# Design review: a minibinder against ribosomal protein bL12

The target is large ribosomal subunit protein bL12 from Prochlorococcus marinus. The site spans its N-terminal helices, which offer aliphatic side chains, and a lysine-rich helical patch with an adjoining loop nearer the C-terminus.

Target sequence: MSKKTDEILDSLKSLSLLEASELVKQIEEAFGVSAAASAGVVMAAPGAGGGASAAGEAAEEKTEFDVILESFDAAAKIKVLKEVRNATGLGLGEAKAMVEAAPKTIKEGASKEDAEALKKAIEAVGGKVTLK

The binder has 87 residues and four helices.

Starting sequence: SYYERALRRMQRILLRIFRMMHRIMKRRGIDRALIEIVEYTIEHLKAGGESNQEDAIDILKRLLNEVEAENEEVYEELVDNIERILQ

Folding the sequences together gives this model.
Amino acid sequence: MSKKTDEILDSLKSLSLLEASELVKQIEEAFGVSAAASAGVVMAAPGAGGGASAAGEAAEEKTEFDVILESFDAAAKIKVLKEVRNATGLGLGEAKAMVEAAPKTIKEGASKEDAEALKKAIEAVGGKVTLK
Amino acid sequence: SYYERALRRMQRILLRIFRMMHRIMKRRGIDRALIEIVEYTIEHLKAGGESNQEDAIDILKRLLNEVEAENEEVYEELVDNIERILQ
């Protein structure tokens, strides 16, 4: 990366509260979680163990998975683009072409762990992913 | 609040940067795919929010690297203009 690019990024960081924003989010999460979602009913872990439904998914012991981007919300395009770029190492233009070609295989032969992590990351930001 | 004013200030700065880059990259004939990424990033920034600003800064970093590799003269023009905006 060029020294000039680094200087620009440092200048933007000095103008931004980006480093502090994570702390604000953590504070809001702590307050919000205790007030909103728990409803107490979830405190015992739904898994009160009974579900173990995850076991069914473990039955898929394939060693390699293809990750297919099916679709994404228009508002999430930049976020999905970033996740695809992170996973593929492609340039911005190539990653854009891949995302816009959905449904499209974005990664081939991924381990179960990598494929599931990528699926989870993309779905968290508004994409839809299928593992094959 | 002070936080909200800081977010709006950063939003305006980032929008000014990306709109300037859009104009220069179109004029200089940079790859259309990169120009469209700038267009998407402008819309992303208009939607607002700190997360979207973080995304835009990451895109700026990567975009500048790719433009530098493609056309150093355009890269220098972009950098000069960004520095002026930040001064």
């Amino acid at each position: 990366m060029s020294k000039k690019t680094d200087e620009i990024l440092d200048s933007l960081k000095s103008l931004s509260l980006l480093e502090a924003s994570e702390l604000v989010k953590q504070i809001e999460e702590a307050f919000g979680v205790s007030a909103a979602a728990s409803a107490g009913v979830v405190m015992a872990a739904p898994g009160a163990g009974g579900g173990a439904s995850a076991a069914g998914e473990a039955a898929e012991e394939k060693t390699e998975f293809d990750v297919i981007l099916e679709s994404f919300d228009a508002a999430a395009k930049i976020k999905v683009l970033k996740e695809v770029r992170n996973a593929t190492g492609l340039g911005l233009g190539e990653a854009k072409a891949m995302v816009e070609a959905a449904p499209k295989t974005i990664k081939e032969g991924a381990s179960k762990e990598d494929a599931e992590a990528l699926k989870k990351a993309i779905e968290a930001v508004g994409g839809k992913v299928t593992l094959k | 609040s002070y936080y909200e004013r800081a977010l709006r200030r950063m939003q305006r700065i980032l929008l000014r940067i990306f709109r300037m880059m859009h104009r220069i990259m179109k004029r200089r004939g940079i790859d259309r795919a990169l120009i469209e990424i700038v267009e998407y990033t402008i819309e992303h920034l208009k939607a607002g929010g700190e997360s979207n600003q973080e995304d835009a800064i990451d895109i700026l970093k990567r975009l500048l690297n790719e433009v530098e590799a493609e056309n150093e003269e355009v890269y220098e023009e972009l950098v000069d203009n960004i520095e002026r905006i930040l001064q």

Every structure and binding outcome here is a computed prediction, with no measurement behind it. Each design adds swaps to the template, meaning the best design so far, and is compared with it. Swaps always refer to binder residues.

## Design 1: methionine 10 to glutamine, glutamate 36 to glutamine

With these swaps, predicted binding is greatly weakened relative to the starting template. There, Met10 in helix 1 rests against target Leu12, Leu15 and Ser16, while Glu36 in helix 2 forms a salt bridge with target Lys96. The variant cannot be placed reliably, plausibly because it gives up both a hydrophobic side chain and a complementary charge.

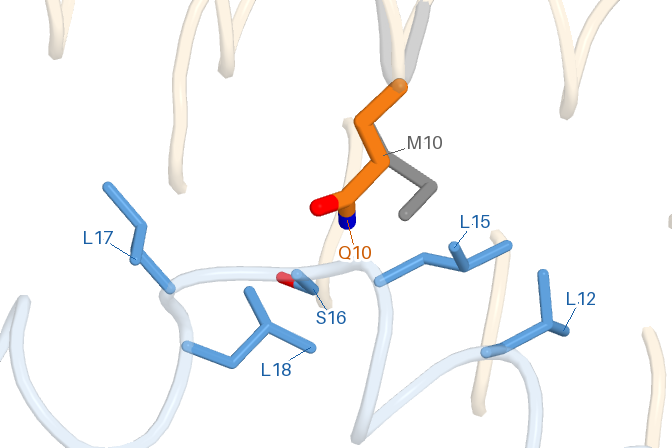
Methionine 10 (gray) to glutamine (orange), overlaid on the template's pose, with target Leu12, Leu15 and Ser16 in blue. Only one of the repeated predictions is pictured each time, with dashes for its possible hydrogen bonds; the text counts only contacts that most of the models share.

## Design 2: glutamate 50 to leucine, leucine 63 to glycine, glutamate 66 to glycine

Should the binder carry these helix 3 swaps, its predicted affinity falls sharply. Glu50 has no lasting contact, but Leu63 and Glu66 both lean on target Leu92, and Glu66 hydrogen-bonds to its backbone. Glycines remove those side chains and may loosen the helix, which could explain why no dependable complex emerges.

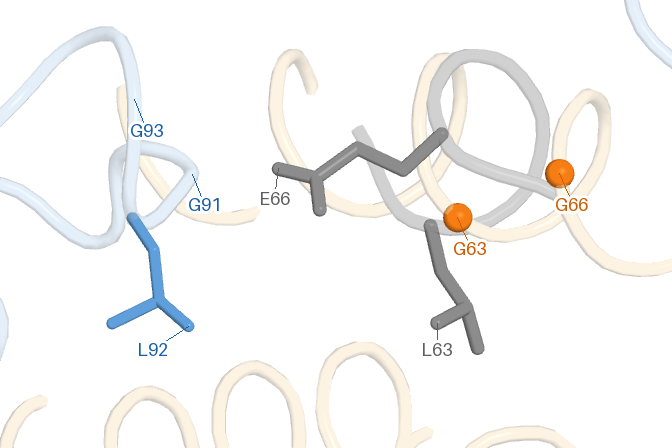
Glutamate 66 and leucine 63, each to glycine, beside target Gly91, Leu92 and Gly93.

## Design 3: glutamate 54 to aspartate, glutamate 66 to tyrosine, glutamate 68 to tyrosine

This set sends predicted affinity far down and leaves the binding geometry uncertain. In the template, Glu54 makes no steady contact and Glu68 only grazes target Ser2. Suspicion falls on Tyr66, whose ring may fit poorly where glutamate meets the backbone of target Leu92.

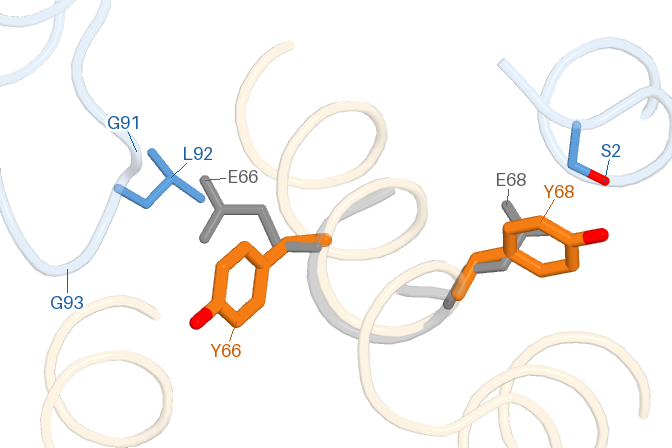
Glutamates 66 and 68 to tyrosine, overlaid on the template's pose near target Ser2, Gly91 and Leu92.

## Design 4: alanine 33 to tyrosine, aspartate 55 to asparagine

The takeaway for this pair is that predicted binding deteriorates severely, with no trustworthy placement. Asp55 in helix 3 pairs with target Lys79 and Lys82, and asparagine keeps its shape without its charge. Ala33 in helix 2 just brushes target Gly93 and Lys96, so crowding by tyrosine is another possible cause.

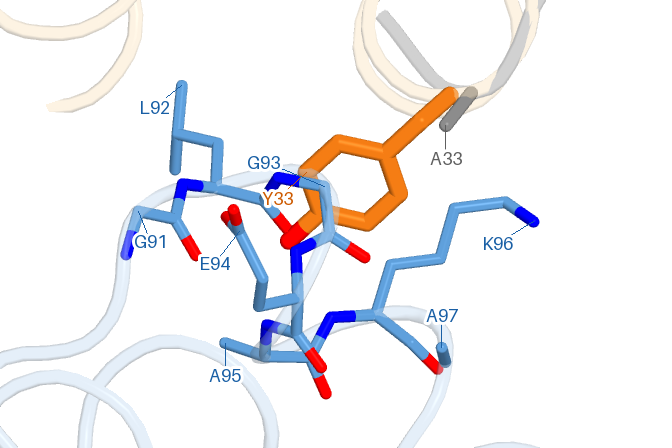
Alanine 33 to tyrosine, overlaid on the template's pose near target Gly93 and Lys96.

## Design 5: isoleucine 37 to methionine, tyrosine 40 to valine, glutamate 68 to arginine

Modelled binding with these swaps is much weaker than the template's. On helix 2, Ile37 contacts target Leu92 and Lys96, while Tyr40 lies across target Lys77, Ile78 and Lys96 and hydrogen-bonds to Glu100. Valine is probably too short to span that surface, though the variant's own contacts are unresolved.

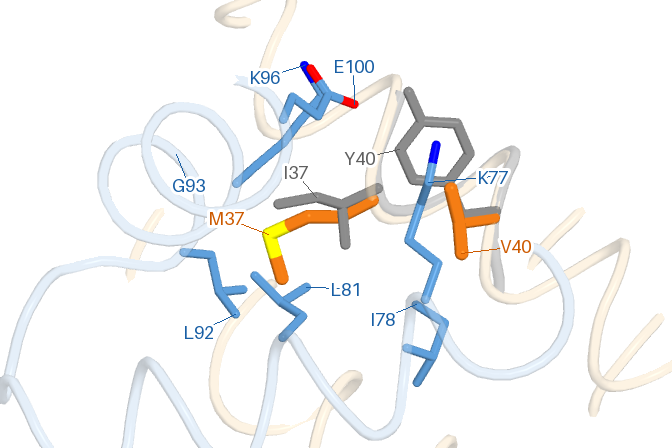
Tyrosine 40 to valine and isoleucine 37 to methionine, overlaid on the template's pose near target Ile78, Leu92 and Lys96.

## Design 6: isoleucine 37 to arginine, tyrosine 40 to isoleucine, tyrosine 75 to phenylalanine

If the binder takes these swaps, its affinity is expected to drop steeply. No reliable complex forms in the model, and each swap is suspect. Arg37 brings positive charge toward target Lys96, Ile40 has less reach than tyrosine, and Phe75 in helix 4 lacks the hydroxyl for hydrogen bonding to target Ser2 and Thr5.

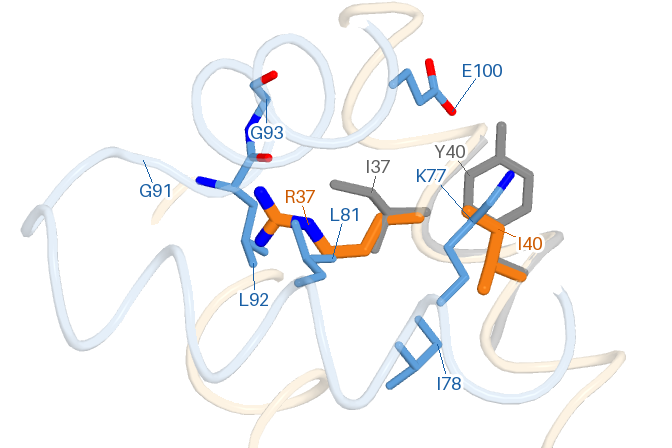
Tyrosine 40 to isoleucine and isoleucine 37 to arginine, overlaid on the template's pose near target Ile78, Leu92 and Glu100.

## Design 7: aspartate 58 to serine, glutamate 66 to histidine, glutamate 68 to serine

For this combination, computed affinity is sharply down and the docking is unsettled. Asp58 and Glu68 only skim target Lys82 and Ser2, respectively, whereas Glu66 sits firmly against the target loop. Losing that fit may be the cost, as may shedding negative charge near a basic patch.

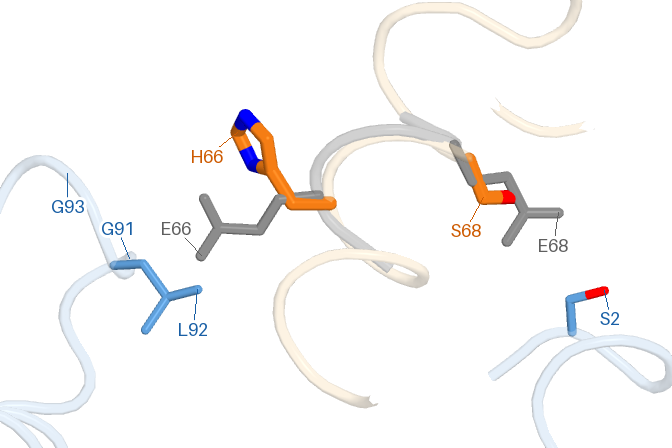
Glutamate 66 to histidine and glutamate 68 to serine, overlaid on the template's pose near target Ser2, Gly91 and Leu92.

## Design 8: arginine 62 to glutamine, glutamate 83 to phenylalanine

The upshot of these swaps is that predicted binding improves. Both old residues face like charges: Arg62 in helix 3 is near target Arg85, and Glu83 in helix 4 is near target Glu7. Gln62 hydrogen-bonds to that arginine while still packing against it and target Leu92. Phe83 lies on target Lys4, Glu7 and Ile8, and binder Ile57 gains contact with target Leu12.

Relief of repulsion is a likely reason, although neither swap can be credited alone. This design becomes the template.

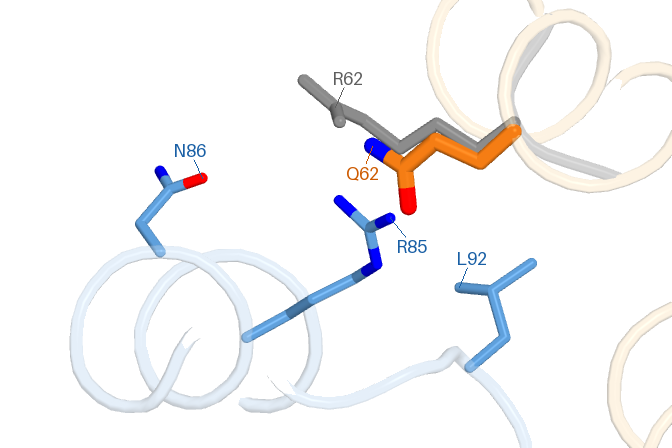
Arginine 62 to glutamine, beside target Arg85, Asn86 and Leu92.

## Design 9: methionine 10 to arginine, glutamine 62 to glutamate, valine 79 to alanine

These swaps leave predicted binding about unchanged, so the template stays. Arg10 and Glu62 form salt bridges with target Glu19 and Arg85, respectively. However, position 10 loses target Leu12 and Ser16, and Ala79 in helix 4 no longer reaches target Ile8. Better charge pairing may be offsetting poorer packing.

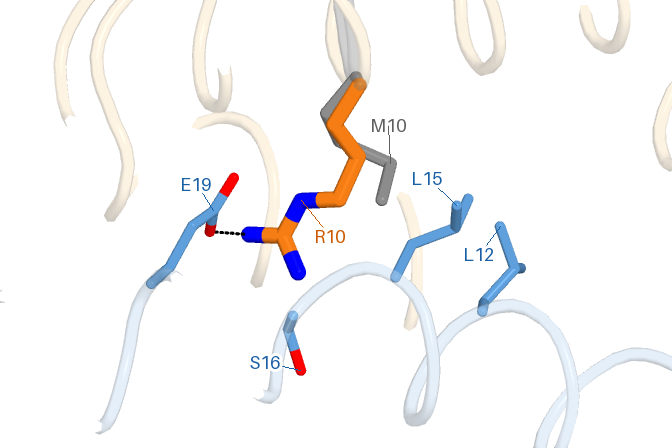
Methionine 10 to arginine, with target Leu12, Leu15, Ser16 and Glu19.

## Design 10: tyrosine 40 to valine, glutamate 54 to threonine, glutamate 68 to phenylalanine

Should the binder carry this set, its predicted affinity falls. Val40 keeps target Ile78 but loses Lys77, Lys96 and Glu100. Position 54 remains out of steady contact, and Phe68 picks up target Met1. The reduced coverage at position 40 seems the likeliest cause.

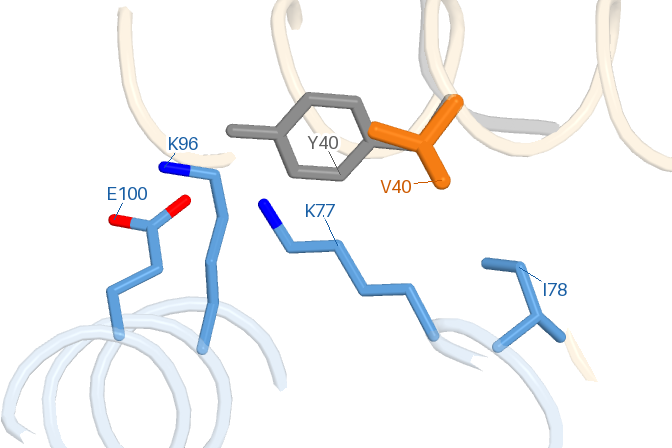
Tyrosine 40 to valine, with target Lys77, Ile78, Lys96 and Glu100.

## Design 11: leucine 7 to alanine, aspartate 55 to serine, leucine 64 to methionine

These swaps push modelled affinity far down, with no credible bound arrangement. Serine cannot replace the salt bridges from Asp55 to target Lys79 and Lys82. The other swaps may contribute, since Leu64 touches target Thr5 and Leu7, though lacking a steady target partner, could support the binder's fold.

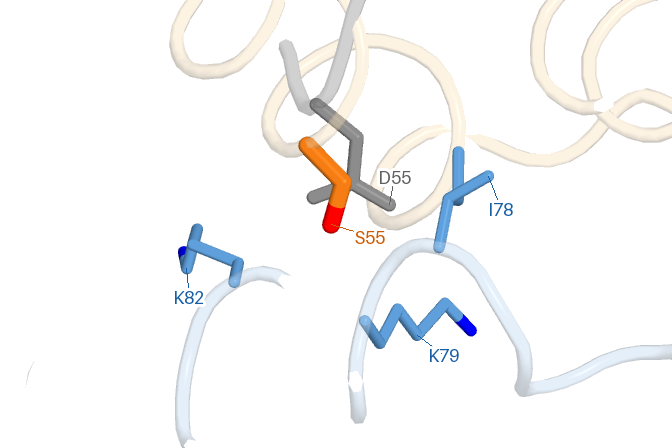
Aspartate 55 to serine, beside target Ile78, Lys79 and Lys82.

## Design 12: tyrosine 40 to leucine, alanine 47 to arginine, lysine 61 to glycine

The takeaway here is that predicted binding improves. Leu40 gives up target Glu100 but retains Lys77, Ile78 and Lys96, suggesting that reach and shape matter more than an aromatic ring. Further along helix 2, Arg47 makes a new contact with target Ala75. In helix 3, Lys61 rests on target Leu9, which Gly61 hardly touches.

The individual contributions cannot be separated. All three swaps join Gln62 and Phe83 in the template.

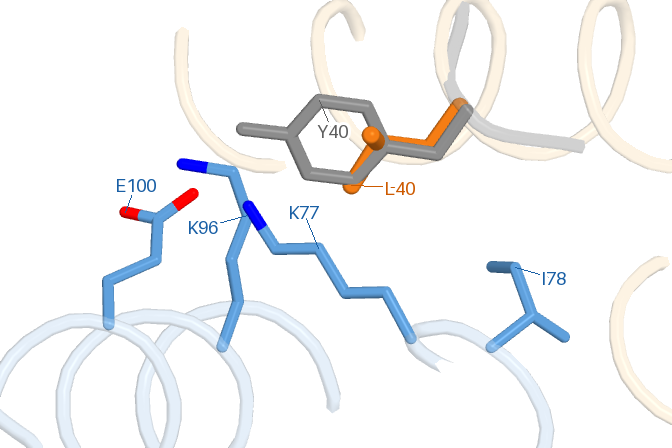
Tyrosine 40 to leucine, with target Lys77, Ile78, Lys96 and Glu100.

## Design 13: tyrosine 2 to tryptophan, asparagine 65 to methionine, phenylalanine 83 to arginine

Computed binding with these swaps is level with the template, which is retained. Trp2 in helix 1 hydrogen-bonds to target Gln26 but loses Glu22, and position 65 lets go of target Met1. Arg83 trades packing on target Glu7 and Ile8 for a salt bridge with that glutamate. These exchanges appear to balance.

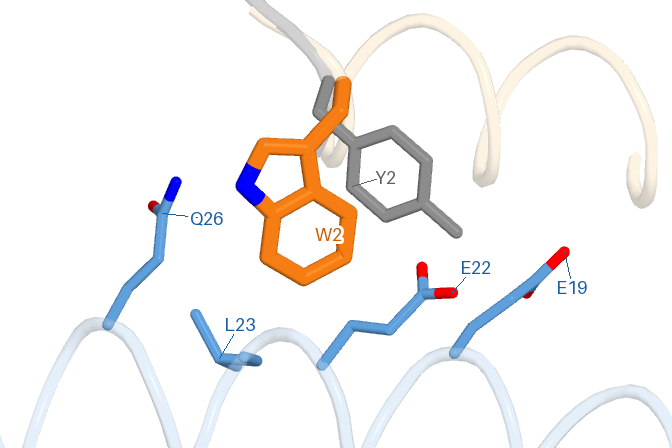
Tyrosine 2 to tryptophan, near target Glu22, Leu23 and Gln26.

## Design 14: tyrosine 3 to leucine, aspartate 55 to tryptophan

If the binder takes this pair, its expected affinity plunges and its position becomes uncertain. Tryptophan puts a bulky neutral ring where Asp55 pairs with target Lys79 and Lys82, a probable mismatch. Disturbing the contact between binder Tyr3 and target Leu23 may add to the loss.

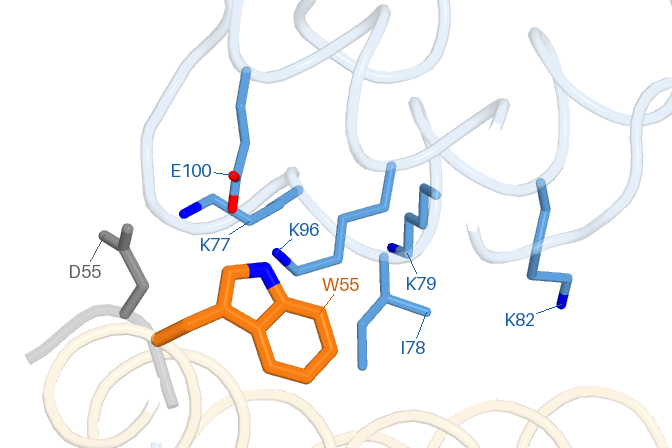
Aspartate 55 to tryptophan, near target Ile78, Lys79 and Lys82.

## Design 15: glutamate 50 to phenylalanine, isoleucine 57 to asparagine

Predicted affinity is essentially flat for these helix 3 swaps, and neither is kept. Asn57 touches target Leu12 as isoleucine does. Phe50 gains contact with target Glu19 while binder Tyr2 loses target Gln26, so the packing seems to shift with little net benefit.

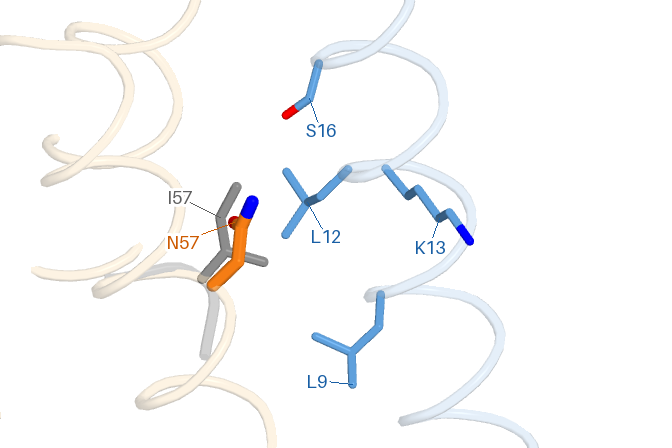
Isoleucine 57 to asparagine, with target Leu9, Leu12, Lys13 and Ser16.

## Design 16: methionine 10 to valine, glutamate 66 to phenylalanine, valine 79 to leucine

The upshot of this set is that modelled binding deteriorates badly. In the current template, Glu66 forms a salt bridge with target Arg85 besides holding the loop at Gly91 and Leu92, and Phe66 keeps none of this. Val10 retains target Leu15 but loses Ser16, while Leu79 preserves contact with target Lys4 and Ile8.

Elsewhere, binder Leu40 loses target Lys96, and binder Tyr75 loses its hydrogen bond to the backbone of target Thr5. The disturbance thus appears to reach both parts of the site.

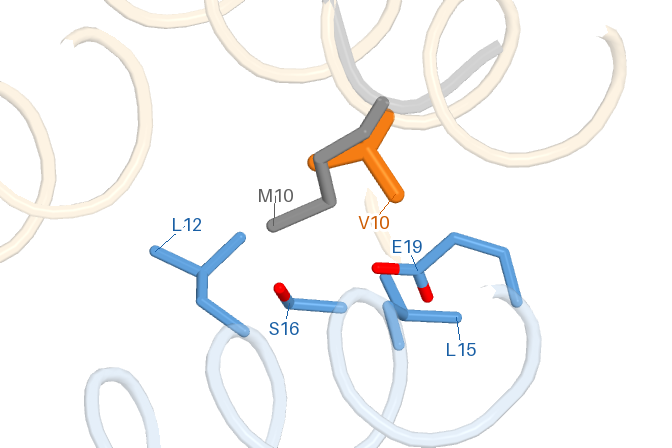
Methionine 10 to valine, with target Leu12, Leu15, Ser16 and Glu19.

## Design 17: isoleucine 59 to serine, glutamate 66 to alanine

With this pair, predicted binding is far weaker than the template's, and no clear binding mode remains. Alanine cannot reproduce the polar bonds from Glu66 to target Arg85 and the Leu92 backbone. Ile59 only grazes target Ile78, Lys82 and Leu92, but serine there could destabilize helix 3.

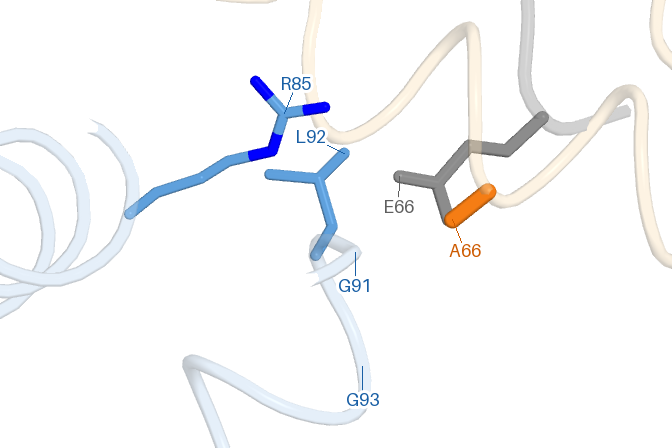
Glutamate 66 to alanine, overlaid on the template's pose near target Arg85, Gly91 and Leu92.

## Design 18: aspartate 55 to methionine, leucine 63 to tryptophan, isoleucine 82 to leucine

Should the binder carry these swaps, its computed affinity falls heavily. Met55 offers no charge to target Lys79 and Lys82, Trp63 may crowd target Leu92, and the swap at binder position 82 reshapes a side chain resting on target Ile8. Without a dependable complex, these explanations remain tentative.

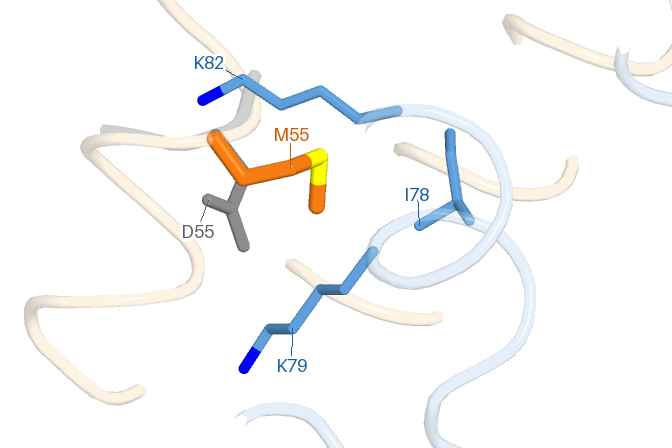
Aspartate 55 to methionine, beside target Ile78, Lys79 and Lys82.

## Design 19: asparagine 65 to glutamate, isoleucine 85 to valine

Expected affinity stays roughly flat with this pair, and the template stands. Glu65 touches target Met1 more lightly than asparagine does, while binder Leu60 gains target Leu9. Binder position 85 has no steady target contact with either side chain, so both swaps look peripheral.

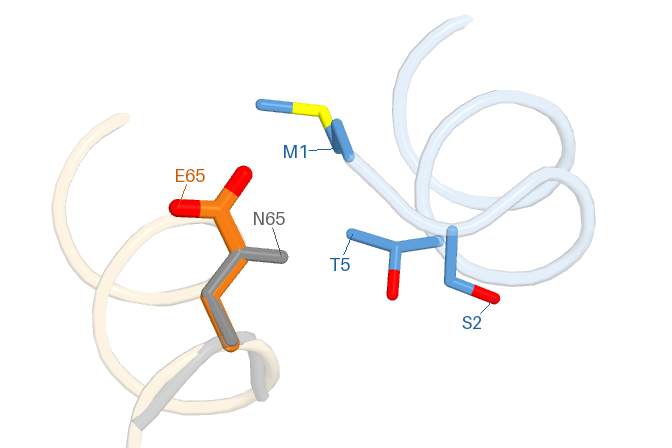
Asparagine 65 to glutamate, near target Met1, Ser2 and Thr5.

## The final design

Design 12 is the best overall, with a confidently modelled interface and far better predicted binding than the start. It carries tyrosine 40 to leucine, alanine 47 to arginine, lysine 61 to glycine, arginine 62 to glutamine and glutamate 83 to phenylalanine.

Final sequence: SYYERALRRMQRILLRIFRMMHRIMKRRGIDRALIEIVELTIEHLKRGGESNQEDAIDILGQLLNEVEAENEEVYEELVDNIFRILQ

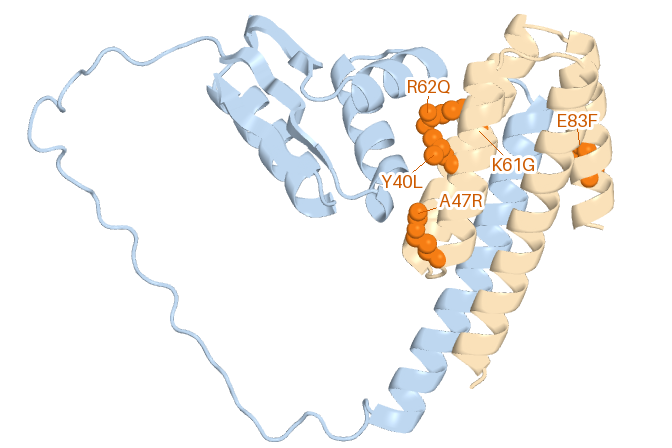
The whole final complex, with the target pale blue, the binder pale orange and side chains that differ from the start as orange spheres.

## What this target wants from a binder

The predictions favor acidic side chains facing the basic patch: Asp55 against target Lys79 and Lys82, and Glu66 against target Arg85 and the Leu92 backbone. Every design replacing either has far weaker predicted binding, although other swaps always accompany the change. Binder Glu36 and Asp58 add salt bridges to target Lys96 and Lys82, respectively.

Around those charges, the models favor moderately sized hydrophobic residues, with Ile37 and Leu63 on target Leu92 and Leu40 across target Lys77, Ile78 and Lys96. Tyrosine also serves at position 40, while designs with the β-branched valine or isoleucine fare worse. At the target's N-terminal end, the favored arrangement has Tyr75 hydrogen-bonding to target Ser2 and Thr5, with Val79, Ile82 and Phe83 around target Ile8. Position 10 appears to suit a long side chain, methionine or arginine, against target Leu15.

Finally, the predictions favor neutral or complementary partners for target Arg85 and Glu7: glutamine or glutamate at binder position 62, and phenylalanine or arginine at 83. They argue against like charges at those positions, against glycine or tryptophan at 63, and most consistently against giving up the carboxylates at 55 and 66.